A tryptophan on a short helix marks one end of the site discussed here, which runs past a pair of threonines to a strand bearing acidic side chains and a phenylalanine. The target is a chagasin family peptidase inhibitor (I42) from Calidithermus, possibly a single domain of it, and the binder is a helical miniprotein of 71 residues. All structures and binding outcomes here are predictions from modelling, not measurements.

Target sequence: MSKVLTDADHDREVELRPGEELELRLKENPTTGYRWSLEAPDPALLQLLEDDFALAPGGAIGAGGERIFRFRAQAPGQLTLRLRHWQAWSGESSVERHFRLHLRVA

Starting binder: GLSKEEIEELYSYYNQYFYAKSEEEKEAIVEKVKQNEKMAKAFLELVREDAKRYKSFKPIQDEVEARFLAQ

Structure prediction before any mutation:
């Protein structure tokens, strides 16, 4: 079983059971140099399964796409999943957006 | 390696190529990039690395490589 969340779910509280998967789709235009960087979660609680990018449906130029992260909940606990959208070489001042989810695995 | 300014310039070319509206615009961008051997290497490396990371970038890699060879 998996839940699919997007940019609209920022700051949401999400419940998962051990073994349940979470897919996170965030808007990204990686050729701008702006990319989502994930703060690595404790892998004992949440394992990263996939980190990929998909072009928008129809493949329109200028439409960008989605950065896709998939995770599996491993054990009961609580964590805040955090990402930043930035040009990493420019440092913290380039962060234009934060994303977070408040996860409870029960 | 590339300076911060050079990385910004690299991504400027990359973005311009990705969102170019015509084949002529893409060709012009590749011509500019190729005038600087260091920038040309970096541009190709960036496209190749993204194509390894993201399956959807493979056609972009193929297109870019073909344009580099055409000249």
């Amino acid at each position: 079983m998996s839940k699919v969340l997007t940019d609209a779910d920022h700051d949401r509280e999400v419940e998962l059971r051990p073994g349940e998967e979470l897919e996170l789709r965030l808007k990204e235009n990686p050729t701008t140099g702006y990319r989502w960087s994930l703060e690595a979660p404790d892998p004992a609680l949440l394992q990263l399964l996939e980190d990929d990018f998909a072009l928008a449906p129809g493949g329109a130029i200028g439409a960008g796409g989605e950065r896709i992260f998939r995770f599996r909940a491993q054990a009961p606990g609580q964590l805040t999943l955090r990402l930043r959208h930035w040009q990493a070489w420019s440092g913290e001042s380039s962060v234009e957006r934060h994303f977070r989810l408040h996860l409870r695995v029960a | 390696g590339l300076s911060k300014e050079e990385i910004e310039e690299l991504y400027s070319y990359y973005n311009q190529y990705f969102y170019a509206k015509s084949e002529e615009e893409k060709e012009a961008i590749v011509e500019k990039v190729k005038q600087n051997e260091k920038m040309a290497k970096a541009f190709l490396e960036l496209v190749r690395e993204d194509a390894k990371r993201y399956k959807s970038f493979k056609p972009i890699q193929d297109e870019v490589e073909a344009r580099f060879l055409a000249q």

Q: Binder Tyr54, in the loop between helices 3 and 4, lies against the target's Asp52, Phe53 and Arg67. Should I expect Y54E to boost binding?

A: No, expect a decline from the starting design. The mutant cannot be placed on the target with confidence. Glutamate might in principle pair with Arg67, but it gives up the ring and brings negative charge toward Asp52. The edit is dropped.

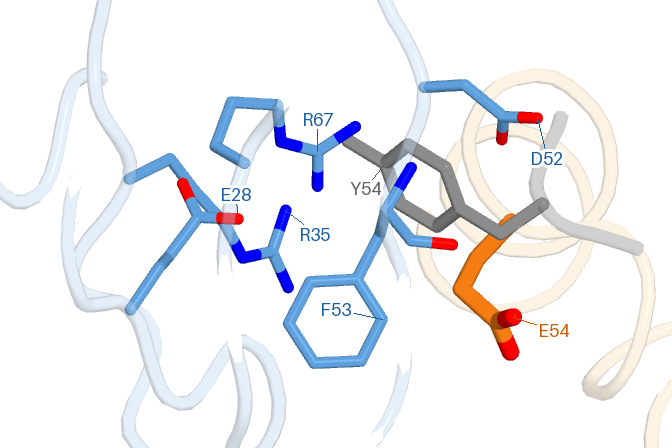
Y54E near target Asp52, Phe53 and Arg67, with the old side chain gray, the new one orange and the target's residues blue. In every panel, a dashed line is a polar contact in that particular model; the discussion ignores those that don't recur across predictions.

Q: What is the expected binding outcome of Y54V, at the same tyrosine resting on Asp52, Phe53 and Arg67?

A: Probably diminished binding, again without a reliable bound structure. Since both a charged and a small hydrophobic replacement fall short, the likely need is for the reach and flat face of the ring. Tyr54 stays.

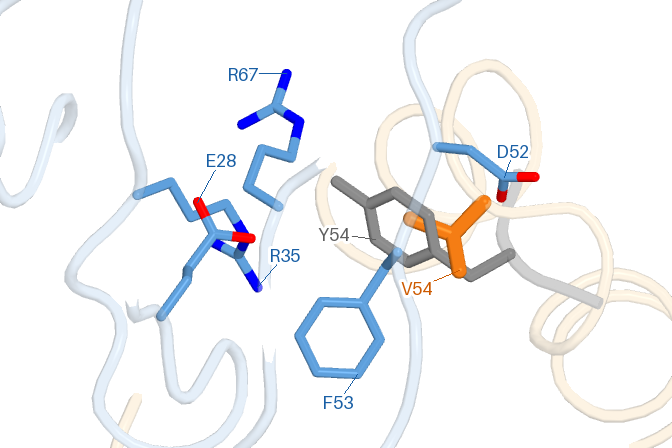
Y54V with target Asp52, Phe53 and Arg67.

Q: Binder Tyr11, on helix 1, covers the target's Thr31, Thr32, Gly33 and Trp89. Relative to the best design so far, is Y11I predicted to be a tighter or a looser binder?

A: Looser, and its position on the target is uncertain. Isoleucine is hydrophobic but probably too short to stretch from the threonines to the tryptophan. Glycine has no side chain, so the surface at Gly33 may particularly suit a flat ring. The tyrosine is retained.

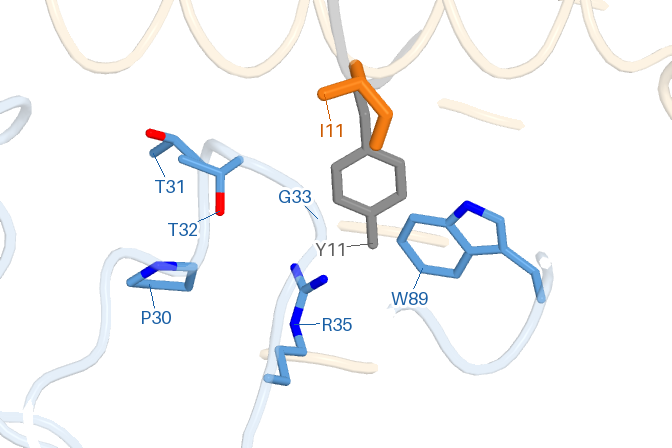
Y11I beside target Thr31, Thr32, Gly33 and Trp89.

Q: Binder Leu46, on helix 3, only grazes the target's Arg35. Could you check whether L46D gives the target a stronger partner?

A: No, a weaker one is predicted, with no dependable docking arrangement. So faint an original contact does not explain the loss. Aspartate is a poor helix former and costly to bury, so it may unsettle the binder itself. Leu46 remains.

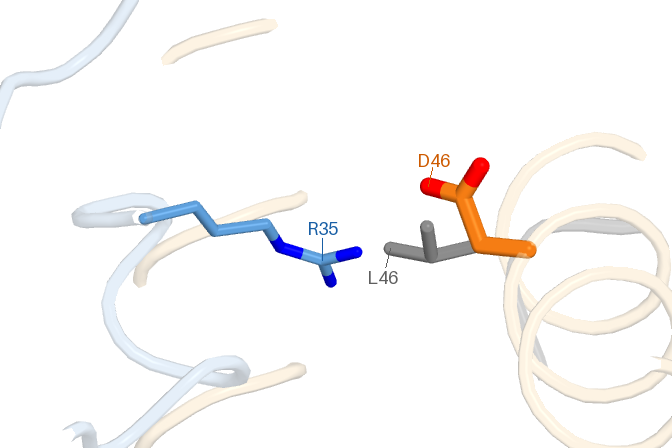
L46D near target Arg35, with the mutant superimposed on the earlier design's pose.

Q: Binder Tyr19, on helix 1, hydrogen-bonds to the target's Asn29 and touches Gly62. Should I expect Y19V to boost binding?

A: Yes, a large boost is predicted. Valine keeps the contact with Gly62 and gives up the hydrogen bond, so the contacts alone do not account for the gain. Perhaps the bulky tyrosine was keeping the helix from settling against the target. Y19V is carried forward in the best design so far.

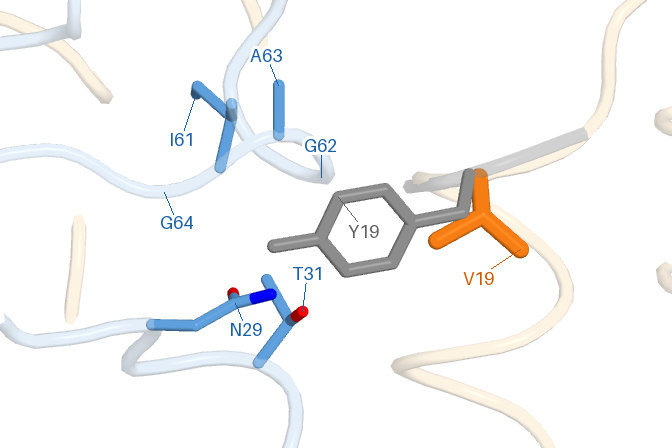
Y19V with target Asn29, Ile61 and Gly62.

Q: Binder Phe57, on helix 4, now sits among the target's Pro30, Phe53 and Ile61. What is the expected binding outcome of F57L?

A: Probably diminished binding. Leucine still meets Phe53 and Ile61 but no longer reaches Pro30, and new packing between binder Asn15 and target Thr31 does not make up for it. The smaller side chain seems to underfill this hydrophobic patch, so Phe57 is kept.

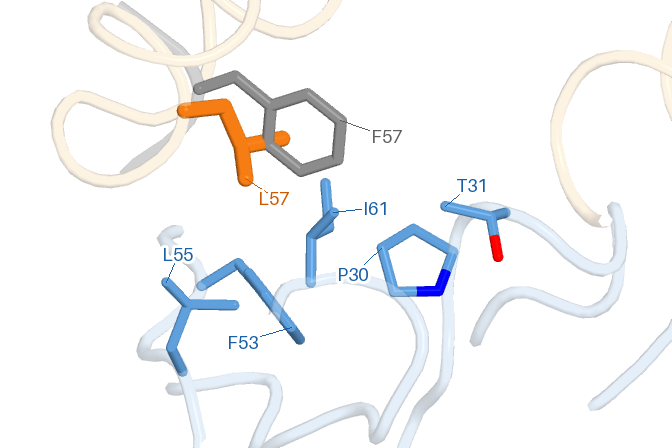
F57L among target Pro30, Phe53 and Ile61.

Q: Binder Lys55, on helix 4, holds the target's Asp52 through a salt bridge and a backbone hydrogen bond. Is K55R predicted to bind more tightly or more loosely than the best design so far?

A: More tightly. Arginine preserves both links to Asp52 and adds a salt bridge to Glu50. Its broad tip may offer better hydrogen-bonding geometry along this acidic strand, though that does not establish the extra salt bridge as the cause. K55R joins Y19V.

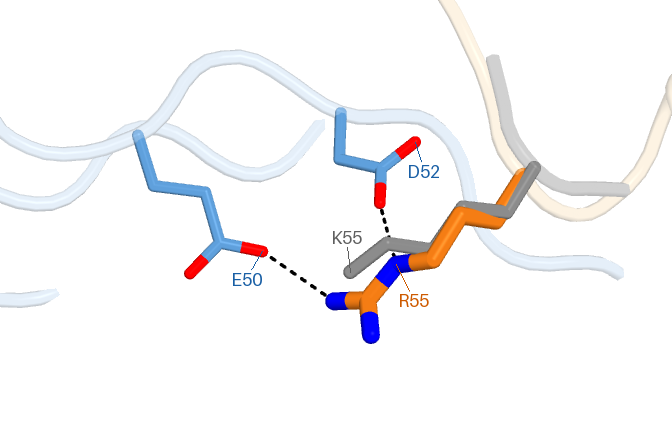
K55R facing target Glu50 and Asp52.

Q: Binder Tyr14, on helix 1, leans on the target's Thr31. Does Y14Q give the target a stronger partner than the best design so far?

A: No, the prediction is a much weaker one, and the model finds no convincing way to seat it. A flexible amide probably covers the threonine less well than a ring does, and the tyrosine may also brace neighboring binder side chains. The edit is discarded.

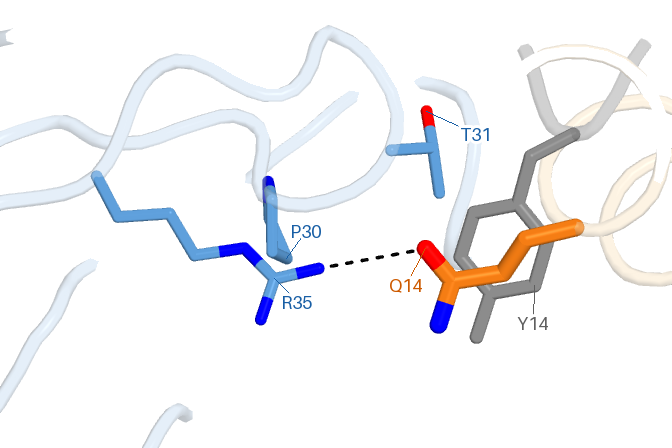
Y14Q near target Pro30, Thr31 and Arg35.

Q: In the current design, binder Tyr11 rests on the target's Thr32, Gly33 and Trp89. Should I expect Y11N to boost binding?

A: No, expect a steep decline, with the bound arrangement left unresolved. Asparagine is short and polar, ill suited to covering a tryptophan. Taken with the isoleucine mutant, this suggests that the position needs a large aromatic surface. Tyr11 stays.

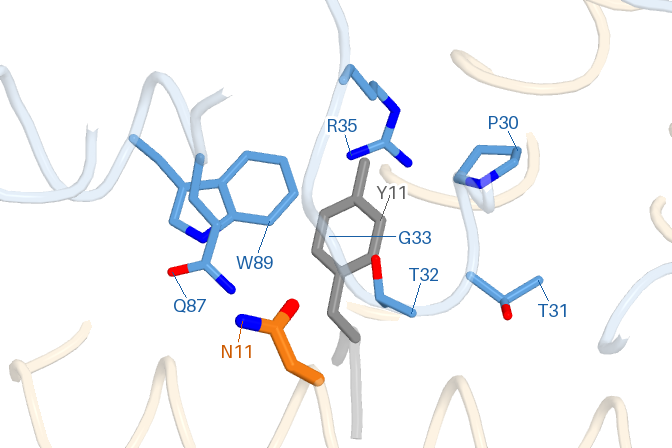
Y11N with target Thr32, Gly33 and Trp89.

Q: Binder Ser56, on helix 4, hydrogen-bonds to the backbone of the target's Phe53. What is the expected binding outcome of S56A?

A: Probably improved binding. Alanine trades the hydrogen bond for packing against Phe53 and Leu55. A methyl group plausibly suits these nonpolar neighbors better than a hydroxyl, which must shed water to bind, and alanine also favors a helix. The best design so far becomes Y19V+K55R+S56A.

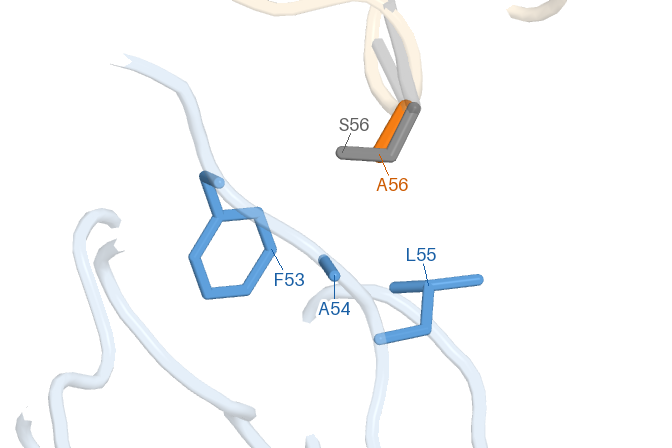
S56A beside target Phe53, Ala54 and Leu55.

Q: Binder Ala56 now nestles against the target's Phe53 and Leu55. Is A56G predicted to be a tighter or a looser binder?

A: Much looser. Glycine scarcely reaches either residue. Removing the methyl group probably leaves a gap and makes helix 4 more flexible, and this mutant cannot separate the two effects. Alanine is retained.

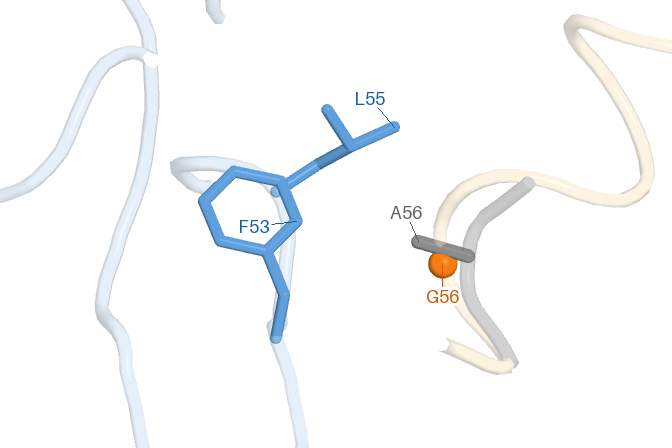
A56G with target Phe53 and Leu55.

Q: Binder Lys4, near the start of helix 1, lies against the target's Trp89. Could you check whether K4Y makes a stronger partner?

A: No, a roughly equivalent one is predicted. Tyrosine touches Ser90 as well as Trp89, but at this rim of the interface a ring may add little to what the lysine's hydrocarbon stem already provides. The design keeps Lys4.

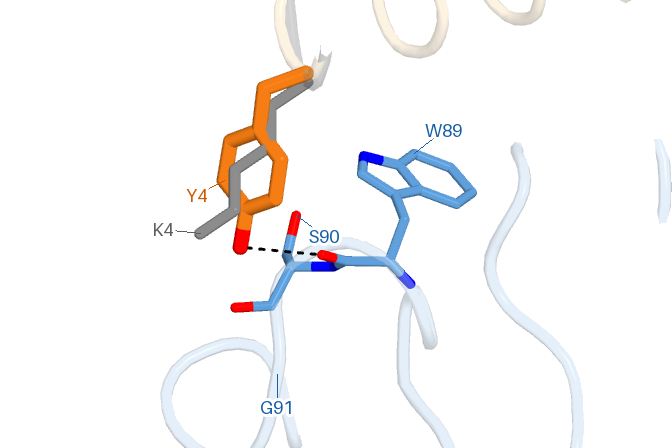
K4Y near target Trp89, Ser90 and Gly91.

Q: Binder Arg53, on helix 3, sits close to another positive charge, the target's Arg35. Should I expect R53Q to boost binding?

A: No, expect essentially no change. Glutamine removes the like-charge pairing and hydrogen-bonds to the backbone of target Asp51. The repulsion may have been mild to begin with, softened by water and by binder Asp50 nearby. The edit is not adopted.

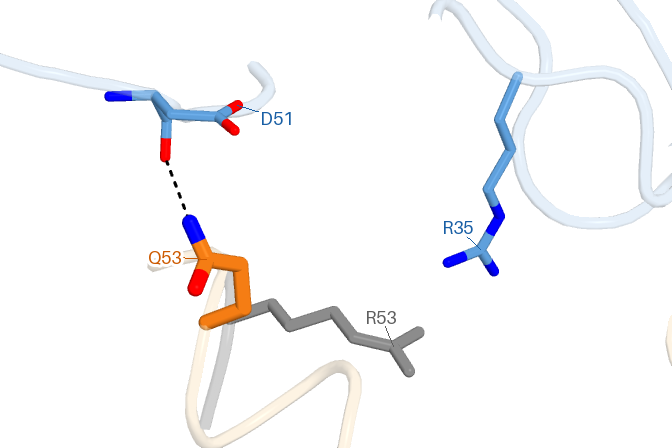
R53Q with target Arg35 and Asp51.

Q: Binder Phe57 still contacts the target's Pro30, Phe53 and Ile61, but its neighbors are now Arg55 and Ala56. What is the expected binding outcome of F57L in this setting?

A: Probably much diminished binding. This time leucine touches only Phe53. Binder Ala56 also loses target Leu55, and binder Glu8, over on helix 1, loses Trp89. Such scattered losses suggest that the phenylalanine helps set the angle of the whole binder. It stays in place.

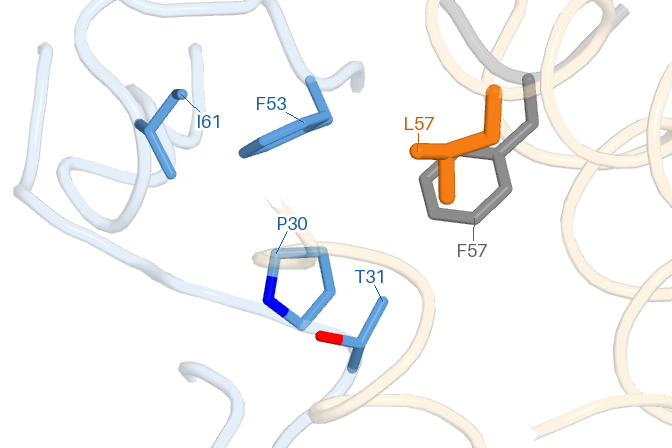
F57L with target Pro30, Thr31, Phe53 and Ile61.

Q: Binder Arg55 forms salt bridges with the target's Glu50 and Asp52, plus a backbone hydrogen bond to Asp52. Is R55N predicted to bind more tightly or more loosely?

A: Neither; the modelled affinity about matches the best design so far. Asparagine loses the salt bridges but keeps the backbone bond and makes another hydrogen bond to Asp52. A good polar fit to Asp52 therefore seems to matter more than positive charge itself. Arg55 is kept.

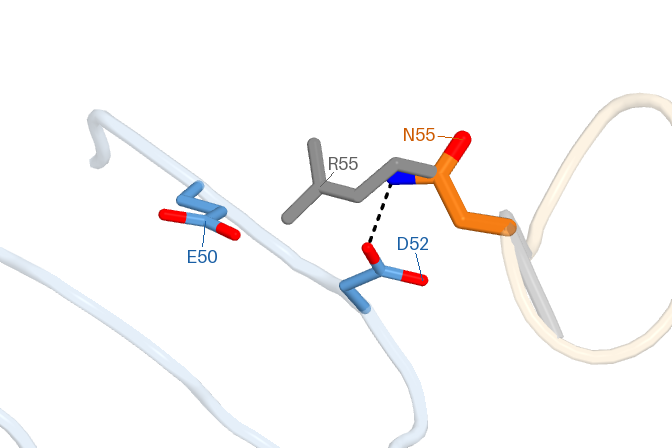
R55N facing target Glu50 and Asp52.

Q: Binder Asp50, on helix 3, forms a salt bridge with the target's Arg35. Does D50Y give the target a stronger partner?

A: No, a far weaker one is predicted. Tyrosine packs against Pro30 and hydrogen-bonds to its backbone and to Arg35. Around it, binder Tyr54 leaves Arg67 and engages Arg35, Arg53 moves away from Arg35, Arg55 loses Glu50, and Phe57 picks up Thr31. The new contacts apparently cannot repay the lost charge pairing and the rearrangement needed to fit a ring. Asp50 remains.

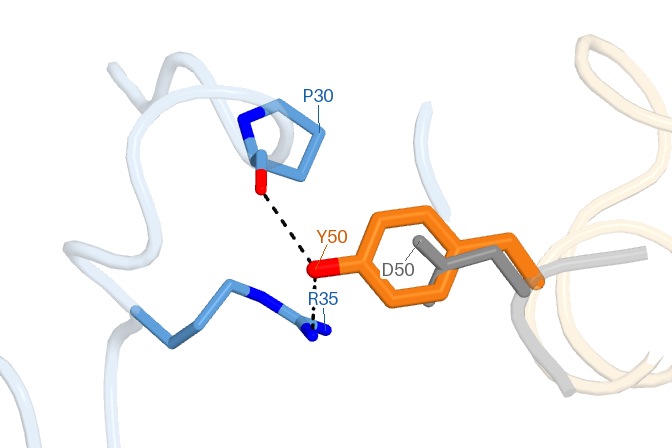
D50Y near target Pro30 and Arg35.

Q: Binder Phe18, on helix 1, lies across the target's Thr31 and Ile61. Should I expect F18H to boost binding?

A: No, expect a decline. Histidine keeps both contacts and gains a backbone-to-backbone hydrogen bond with Gly62, while binder Phe57 now touches Thr31. The contacts do not explain the loss, but a smaller, more polar ring is plausibly a poorer cover for Ile61. The edit is set aside.

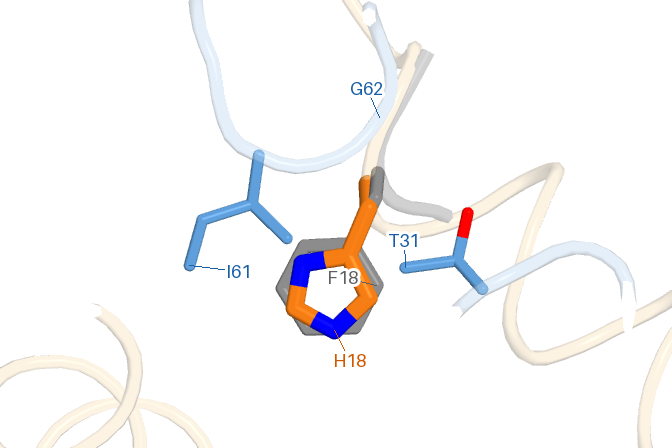
F18H with target Thr31, Ile61 and Gly62.

Q: What is the expected binding outcome of F18Q, at the same phenylalanine over Thr31 and Ile61?

A: Probably greatly diminished binding. Glutamine stays on Thr31 but loses Ile61. Although binder Phe57 gains Thr31, Arg55 loses its salt bridge to Glu50 and its backbone bond to Asp52, and Ala56 comes away from Phe53. The order of phenylalanine, histidine and glutamine suggests that both ring shape and hydrophobicity count here. Phe18 is retained.

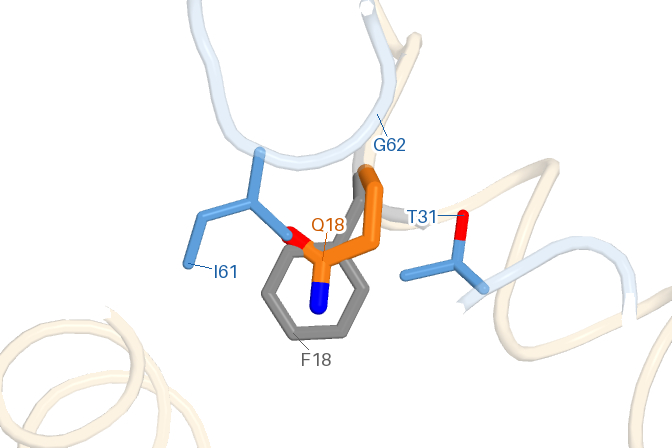
F18Q beside target Thr31, Ile61 and Gly62.

The best design overall is Y19V+K55R+S56A. It is predicted to bind far better than the starting design, and its interface is modelled with confidence.

Final binder: GLSKEEIEELYSYYNQYFVAKSEEEKEAIVEKVKQNEKMAKAFLELVREDAKRYRAFKPIQDEVEARFLAQ

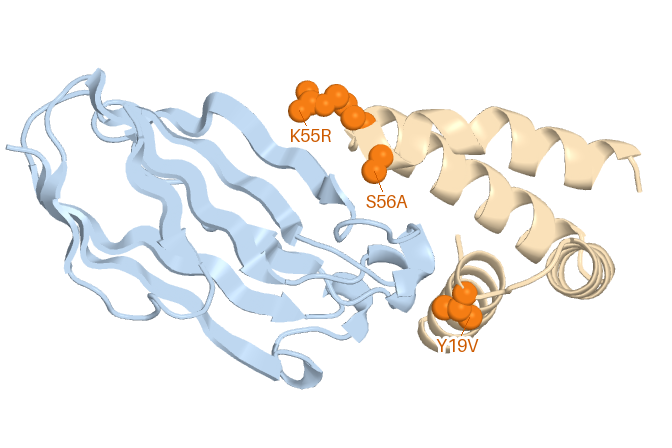
The whole final complex, with the target pale blue, the binder pale orange and the side chains that differ from the start as orange spheres.

The predictions favor a binder that covers this site with aromatic side chains. On helix 1, that means Tyr11 over the target's Thr32, Gly33 and Trp89, Tyr14 on Thr31, and Phe18 across Thr31 and Ile61. Further along, binder Tyr54 lies against Asp52, Phe53 and Arg67, and binder Phe57 fills the patch formed by Pro30, Phe53 and Ile61. Every smaller or more polar replacement tried at these positions lowers predicted binding.

Beside the rings, the predictions favor compact nonpolar residues, even at the cost of a hydrogen bond: valine at binder position 19 against target Gly62, and alanine at 56 against target Phe53 and Leu55. They also favor binder Asp50 opposite target Arg35, and arginine or asparagine at 55 to engage target Asp52. Binder positions 4 and 53 appear tolerant of the edits tried. The choices to avoid are glycine at 56, aspartate at 46 and tyrosine at 19 or 50, along with any assumption that added contacts must improve predicted binding.